Antibody Fv design against a Kouleothrix Roadblock/LAMTOR2 domain protein

The target is a Roadblock/LAMTOR2 domain-containing protein from Kouleothrix, possibly a single domain of it. The site spans several strands and the neighboring loops and helices, including a stretch rich in acidic residues. All structures and binding effects here are computed predictions, not experimental findings.

Target sequence: MKADVDPTLARQLDAARATEPVEAVLMLRDGAPQGDSAAALMQQASDEDADAEMNYMPRIGALVVRAQSHVIRLLISQPTVEVASANQRAEGYYL

Starting Fv: VH: QVQLQQPGTELVNPGASLKMSCKTSGYTFTSIRIHWVKQTPGQGLEWIGAILLNNGSTSYSQKFKGKATLTTDTSSSTAYMQLSSLTSEDSAVYYCARFAIGPREYWGQGTSVTVSS VL: QIVLTQSPSSLAVSVGEKVTLSCKSSQSLLQSRYNKNYLAWYQQKSGRSPKLLLHWDLKRASGVPDRFTGSGSGTDFTLTISSVKAEDLAVYYCQQRSKKSVTFGGGTKLEIK

Predicted structure:
């Protein structure tokens, strides 16, 4: 299953060089314990980018990640990710 | 504003152990990696290791395995480093830092450790 | 273990002069999949914490003047200060950062005559 990637995030990934940071919100699928899925994604990110920054929000099933763009692409490809979107801070209330 | 707060000065006896803190604040992320760096007076920077705040996962420079132990307290967003069996060679400034994946990088002001000779 | 060797160990120059500092790595730092080098440069003034100067891909960190530029790839890297100012008195370190380790060079002390 492929994640649904919003157009804003897709443009950010296309514009970023592989080592440039991108910030994404990853919505996790309901079908497995989301805590285990979040932990696995966080471990994958840290293995690829030791300095990746993350925040898991269990109430909404979201993982916010700031990492090198190639890492964001890797995480989006994982079967546990349902939707990937840009982390927009325009209104100061982004999850 | 992002800050890493370290105690300023520690005076310790040879053979003792010392545990020092790096309290993080101002971050919106809970999973961040804190690095530790030693600087001997008049010498270069040496990487000791790093720890991931959310789960305590560590990596160490081979030189510092057995000398340094890194731990965390996620409830207080604090990383710790313990130095064991202190000698005068451990006298140094010890920094904690959050290294960049872009233009933003944060360093503590350093803890100056003096092991009485 | 990756070793970074910096040269010269120290130098003294006058304000306005061009300065070139070398960092050599014992192993290639080029990540061939992404065609990028994970090498950074730091400035440290006396009594202060190190400050990121140039990040990966030779990008200046926030607030770093454009007189600081980097070049090189693989094993040989250079930091250039095009016209030195008095405030550039510092020690300059290169750093490599891999998945498994972080290494700093021994540093180059820049003095202003």
């Amino acid at each position: 299953m492929k994640a649904d990637v919003d157009p804003t995030l897709a443009r950010q990934l296309d514009a970023a060089r592989a080592t440039e940071p991108v910030e994404a919100v990853l919505m996790l699928r309901d079908g497995a314990p989301q805590g285990d899925s979040a932990a696995a994604l966080m471990q994958q990110a840290s293995d690829e980018d030791a300095d990746a920054e993350m925040n898991y929000m269990p109430r909404i099933g979201a993982l916010v990640v700031r990492a090198q763009s190639h890492v964001i692409r890797l995480l989006i490809s994982q079967p546990t990710v349902e939707v990937a979107s840009a982390n927009q801070r325009a209104e100061g209330y982004y999850l | 504003q992002v800050q890493l707060q370290q105690p300023g000065t520690e005076l310790v006896n040879p053979g003792a152990s010392l545990k020092m803190s790096c309290k993080t604040s101002g971050y919106t992320f809970t999973s961040i990696r804190i690095h530790w760096v030693k600087q001997t007076p008049g010498q270069g920077l040496e990487w000791i290791g790093a720890i991931l705040l959310n789960n305590g996962s560590t990596s160490y420079s081979q030189k510092f395995k057995g000398k340094a132990t890194l731990t965390t307290d996620t409830s207080s967003s604090t990383a710790y480093m313990q130095l064991s069996s202190l000698t005068s060679e451990d006298s140094a400034v010890y920094y904690c830092a959050r290294f960049a994946i872009g233009p933003r990088e944060y360093w503590g002001q350093g803890t100056s450790v003096t092991v009485s000779s | 273990q990756i070793v970074l060797t910096q040269s010269p160990s120290s130098l003294a120059v006058s304000v306005g002069e061009k300065v070139t500092l070398s960092c050599k790595s014992s192993q290639s730092l080029l990540q061939s999949r992404y065609n990028k080098n994970y090498l950074a440069w730091y400035q440290q003034k006396s009594g202060r914490s190190p400050k990121l100067l140039l990040h990966w891909d030779l990008k200046r960190a926030s607030g770093v003047p454009d007189r600081f530029t980097g070049s090189g790839s693989g094993t040989d890297f250079t930091l250039t200060i095009s016209s030195v100012k008095a405030e550039d008195l510092a020690v300059y370190y290169c750093q490599q950062r891999s998945k498994k380790s972080v290494t700093f060079g021994g540093g180059t002390k820049l003095e202003i005559k």

Numbering is sequential along each chain. Initially, heavy-chain Thr30 and Ser31 pair backbone to backbone with target Met54, heavy-chain His35 and light-chain Arg97 engage target Asp51, and light-chain loops lie near target Arg17 and Thr19. Each variant is compared with the parent sequence, the best design up to that point.

Against the target, the heavy-chain Ile101→Pro + light-chain Lys36→Glu form is predicted to perform better than the starting Fv, and it becomes the parent sequence. Ile101 rests on target Arg66 and Ala67, whereas the proline makes a backbone hydrogen bond to Arg66. Glu36 removes a positive charge beside target Arg17 and hydrogen-bonds to target Thr19 and the Ala18 backbone. Relief of repulsion and a stiffer loop could each contribute.

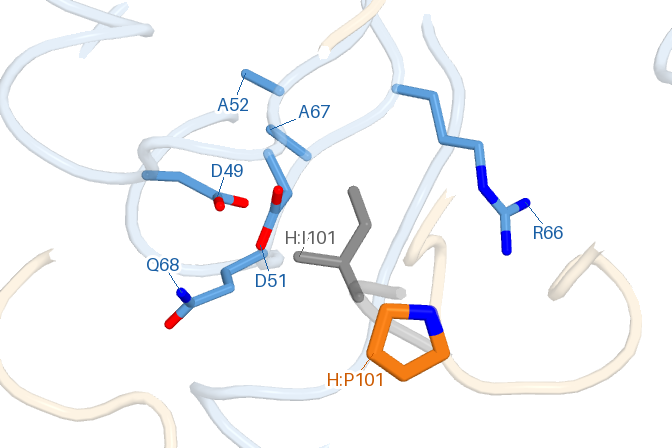
Heavy-chain Ile101→Pro near target Asp51, Arg66 and Ala67, with the old side chain gray, the new one orange and target residues blue. In every panel, a dashed line is a polar contact in that particular model; the description keeps to bonds found in a majority of the models.

Carrying heavy-chain Tyr27→Phe + Phe29→Trp + Ile32→Thr + light-chain Tyr38→Leu, the modelled complex appears far less stable than the parent's. No reliable pose emerges. In the parent, Phe29 nestles among target Glu23, Glu53, Met54, Val64 and Arg66, Ile32 lies against target Glu53, and Tyr38 hydrogen-bonds to target Gln68, while Tyr27 only grazes the target. Tryptophan may be too bulky, but no single mutation can be blamed.

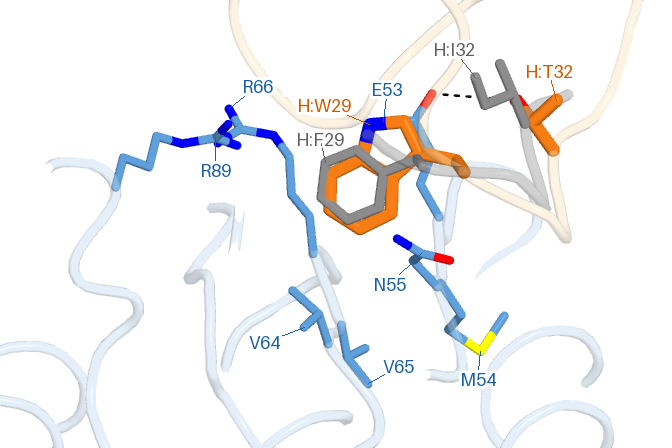
Heavy-chain Phe29→Trp + Ile32→Thr near target Glu53, Met54, Val64 and Arg66.

Heavy-chain Leu52→Arg + light-chain Leu58→Ser renders the binder stickier in the prediction, and both mutations are kept. Neither leucine has a lasting contact, nor does the new serine. Arg52, however, hydrogen-bonds to the backbone of target Ala50 and Ala52. A long hydrogen-bond donor suits this acidic loop, making arginine the likelier contributor, though it is not tested alone.

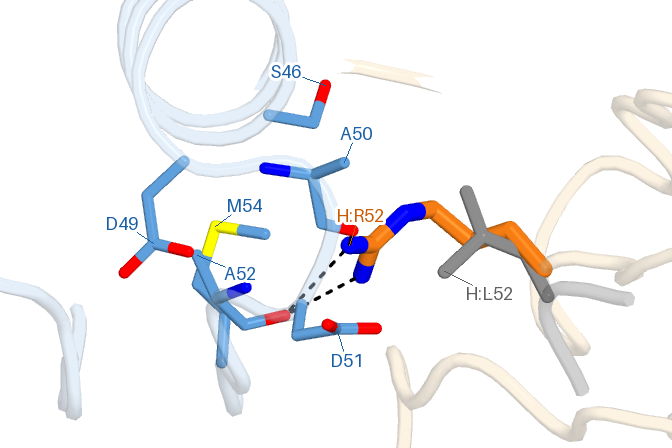
Heavy-chain Leu52→Arg near target Ala50, Asp51 and Ala52.

With light-chain Lys59→Tyr, predicted binding comes out about equal to the parent's, so lysine stays. A salt bridge to target Glu20 gives way to packing against target Arg17, apparently an even trade.

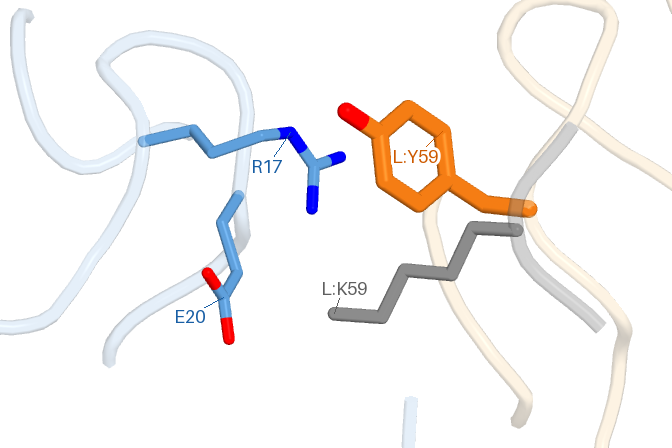
Light-chain Lys59→Tyr near target Arg17 and Glu20.

The heavy-chain Phe99→Arg variant is expected to bind much worse and is dropped. Phenylalanine only brushes target Asp51; arginine presses against it without forming a salt bridge, and heavy-chain Thr30 loses its hydrogen bond to target Asn55. The phenyl ring may support the surrounding loops in a way that a polar side chain cannot.

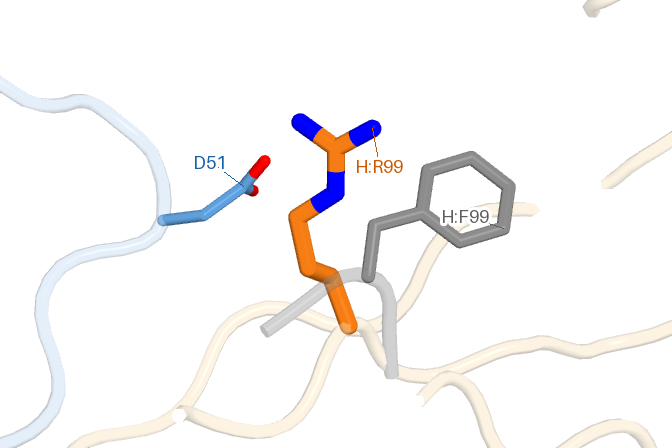
Heavy-chain Phe99→Arg beside target Asp51.

The heavy-chain His35→Lys + light-chain Trp56→Tyr form performs far worse than the parent in the model. Lys35 replaces a hydrogen bond to target Asp51 with a salt bridge, and Tyr56 keeps the packing on target Thr19 while adding a hydrogen bond to its backbone. These seemingly favorable contacts do not explain the loss.

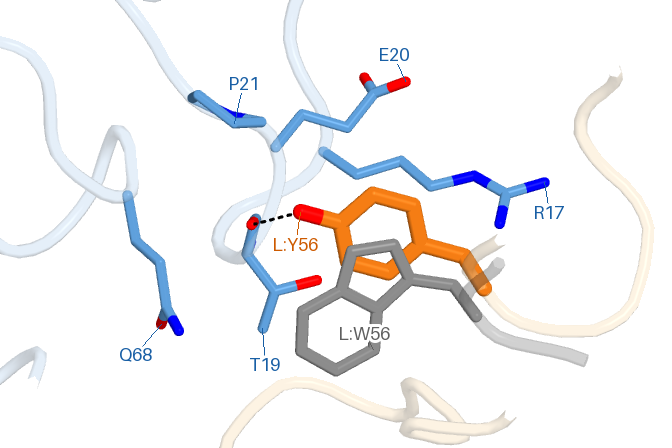
Light-chain Trp56→Tyr near target Thr19, Pro21 and Gln68.

Carrying heavy-chain Glu105→Ser, the computed complex appears more stable, and this variant becomes the parent. Neither side chain holds a contact with the target, but nearby heavy-chain Pro101 shifts from target Pro21 onto Arg66 and Ala67. The benefit is presumably indirect, through loop shape or less negative charge near an acidic surface.

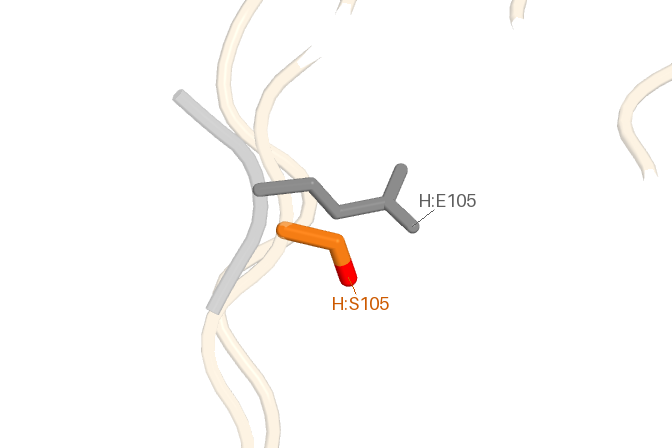
Heavy-chain Glu105→Ser, with no target residue close enough to show.

Heavy-chain Pro101→Ile + light-chain Glu36→Tyr leaves the binder less sticky in the prediction, so the parent stands. Isoleucine keeps the backbone hydrogen bond to target Arg66 but lies against target Pro21, giving up proline's packing on Asp51, Glu53, Arg66 and Ala67. Tyr36 touches target Thr19 and His70 but lacks the glutamate's salt bridge to Arg17 and hydrogen bond to Thr19. These positions again change together, so their effects cannot be separated.

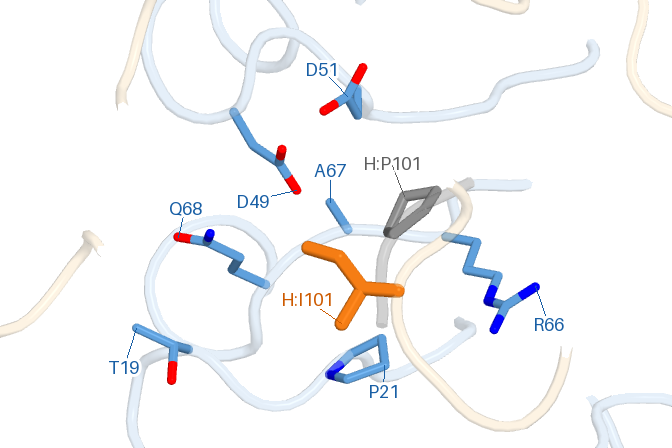
Heavy-chain Pro101→Ile near target Pro21, Asp51, Arg66 and Ala67.

With heavy-chain Ser31→Tyr + Phe99→Asn, predicted binding comes out far weaker than the parent's, with no dependable pose. Ser31 sits against target Met54 and pairs with its backbone, where a large ring may not fit. Replacing Phe99 with a polar residue has already proved costly in the model, so either mutation could be responsible.

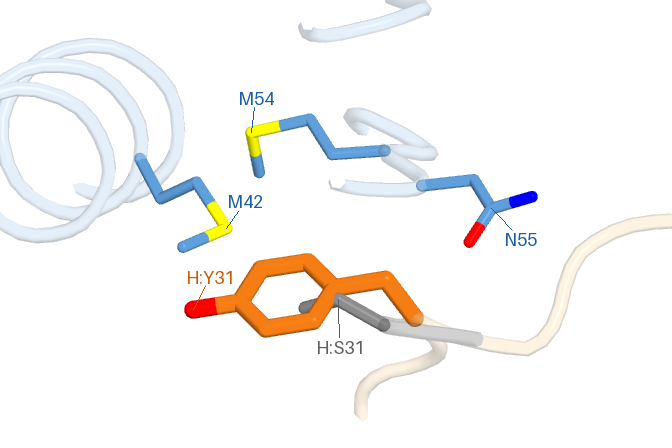
Heavy-chain Ser31→Tyr near target Met42, Met54 and Asn55.

The heavy-chain Ser57→Asp + light-chain Gln31→Asp variant is expected to bind about as well as the parent and is not adopted. Neither position contacts the target steadily, before or after. Elsewhere, heavy-chain Tyr27 gains a hydrogen bond to target Glu53 while light-chain Glu36 loses its bond to target Thr19, shifts that may offset each other.

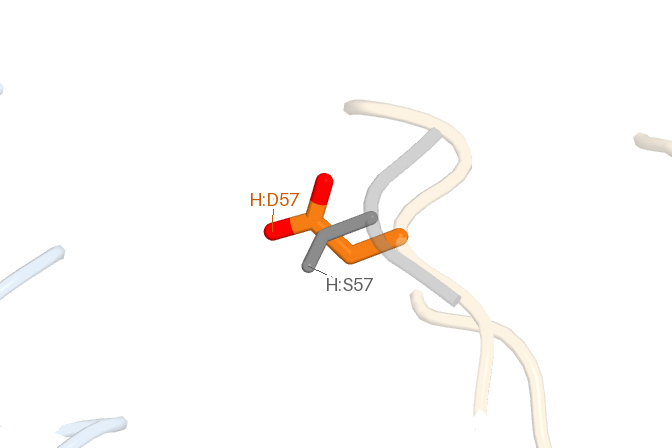
Heavy-chain Ser57→Asp, with no target residue within drawing range.

The light-chain Asp57→Ala form is predicted to perform on a par with the parent, which is retained. Alanine gives up a salt bridge to target Arg17, and light-chain Glu36 loses its hydrogen bond to target Thr19. The aspartate may be dispensable because Glu36 also pairs with Arg17.

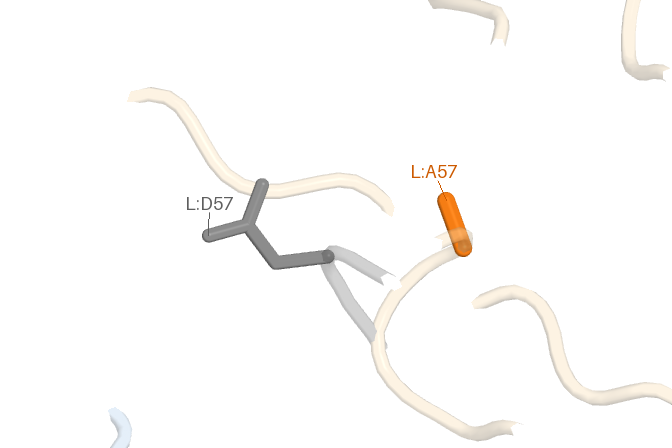
Light-chain Asp57→Ala, with the old binder laid onto the new pose and no target residue near enough to show.

Carrying light-chain Arg97→His, the modelled complex appears less stable than the parent's. Histidine still touches and hydrogen-bonds to target Asp51, but arginine's salt bridge is gone. A shorter, mostly neutral side chain seems only a partial substitute.

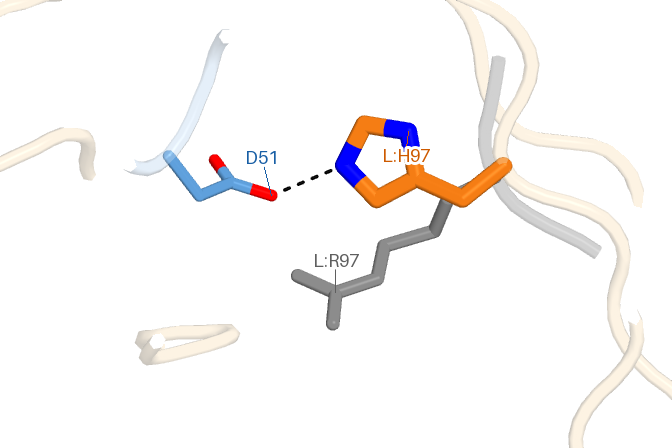
Light-chain Arg97→His beside target Asp51.

Light-chain Arg97→Tyr makes the binder far less sticky in the prediction, so arginine stays. Tyrosine keeps no steady hold on the target, and heavy-chain Pro101 loses contact with target Glu53 and Arg66. The order of arginine, then histidine, then tyrosine suggests that engaging target Asp51 from here steadies the wider interface.

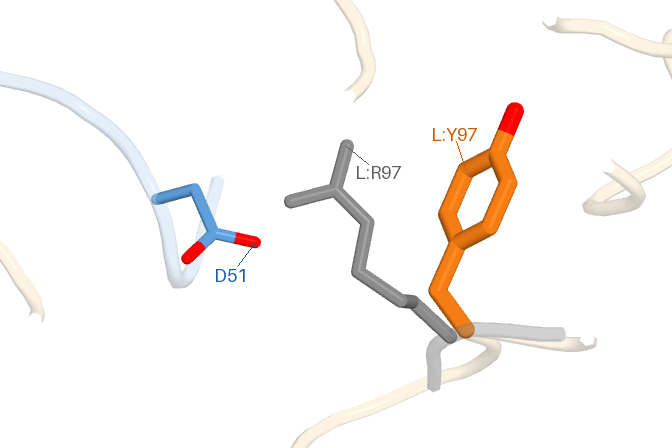
Light-chain Arg97→Tyr with target Asp51.

With heavy-chain Ser57→Asp + Arg104→Asn + light-chain Tyr34→Thr + Ser98→Ala, predicted binding comes out stronger, and the whole set enters the parent. Asn104 sheds both a repulsion with target Arg66 and a salt bridge to target Glu91. Thr34 loses tyrosine's hydrogen bond to target His70 but still packs there and on Ala18 and Thr19. Light-chain Gln31 and Trp56 now reach target Gln68, perhaps because the smaller threonine allows a closer fit. Asp57 merely skims target Gln43, and position 98 remains out of contact. No one mutation can be credited.

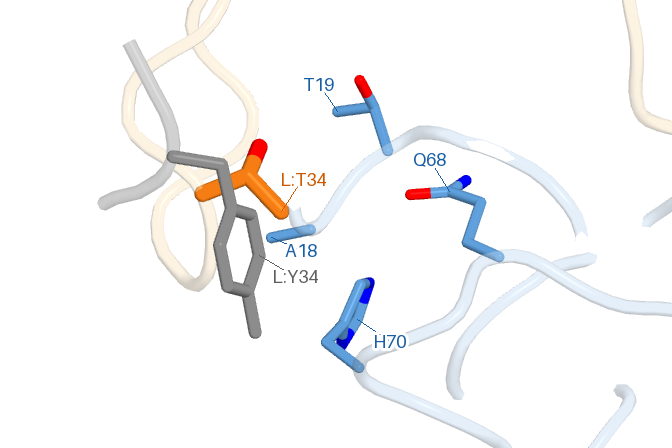
Light-chain Tyr34→Thr near target Ala18, Thr19, Gln68 and His70.

The heavy-chain Arg52→Leu + Asp57→Glu + Arg98→Lys + Pro103→Ser variant is expected to bind worse and is discarded. Leu52 forfeits the hydrogen bonds to the backbone of target Ala50 and Ala52, and Glu57 brings negative charge close to target Asp47. Lys98 preserves the salt bridge to target Glu53, while position 103 makes no lasting contact either way. The first two changes are plausible causes, though neither is isolated.

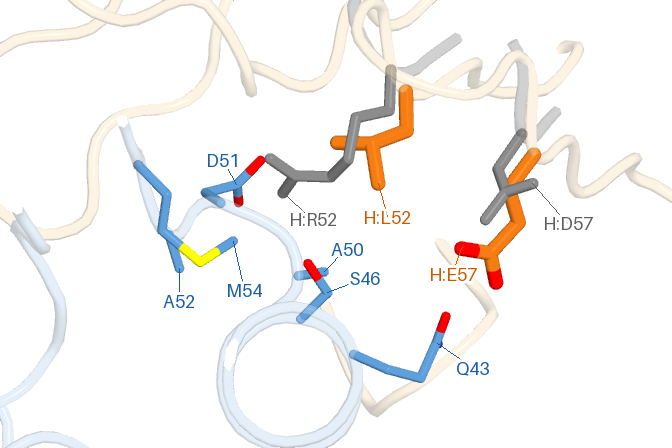
Heavy-chain Arg52→Leu + Asp57→Glu near target Gln43, Ser46, Ala50 and Ala52.

The best design overall carries heavy-chain Leu52→Arg + Ser57→Asp + Ile101→Pro + Arg104→Asn + Glu105→Ser and light-chain Tyr34→Thr + Lys36→Glu + Leu58→Ser + Ser98→Ala. It is predicted to bind far better than the starting Fv, with a confidently modelled interface.

Final Fv: VH: QVQLQQPGTELVNPGASLKMSCKTSGYTFTSIRIHWVKQTPGQGLEWIGAIRLNNGDTSYSQKFKGKATLTTDTSSSTAYMQLSSLTSEDSAVYYCARFAPGPNSYWGQGTSVTVSS VL: QIVLTQSPSSLAVSVGEKVTLSCKSSQSLLQSRTNENYLAWYQQKSGRSPKLLLHWDSKRASGVPDRFTGSGSGTDFTLTISSVKAEDLAVYYCQQRAKKSVTFGGGTKLEIK

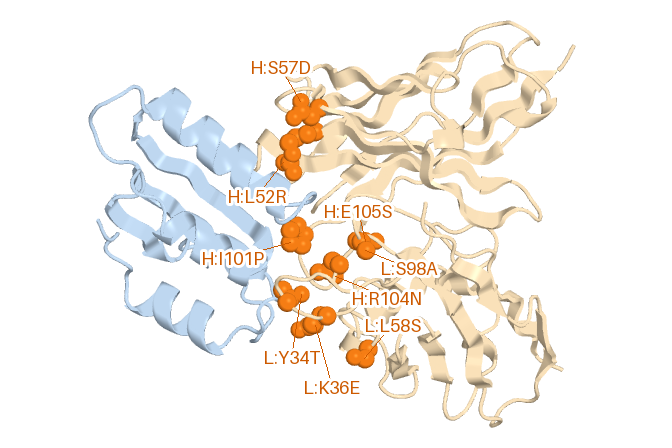
The final complex, with the target pale blue, the binder pale orange and side chains that differ from the start as orange spheres.

The predictions favor a binder that surrounds target Asp51 with light-chain Arg97 and heavy-chain Arg33 and His35. Heavy-chain Arg52 adds hydrogen bonds to the adjacent target backbone, and heavy-chain Arg98 pairs with target Glu53. Along the target strands, the favored designs keep heavy-chain Phe29 for packing, small residues at heavy-chain 30 and 31 against target Met54, and heavy-chain Pro101 by target Arg66. Near target Arg17 and Thr19, they use an acidic residue at light-chain 36, with threonine at 34 and tryptophan at 56, while light-chain 57 and 59 tolerate the substitutions tried.

The models argue against replacing light-chain Arg97 or heavy-chain Phe99 and, less certainly, against adding bulk at heavy-chain 29 or 31 or negative charge near target Asp47. Extra positive charge beside target Asp51 is no guarantee of better predicted binding, even when it forms a salt bridge.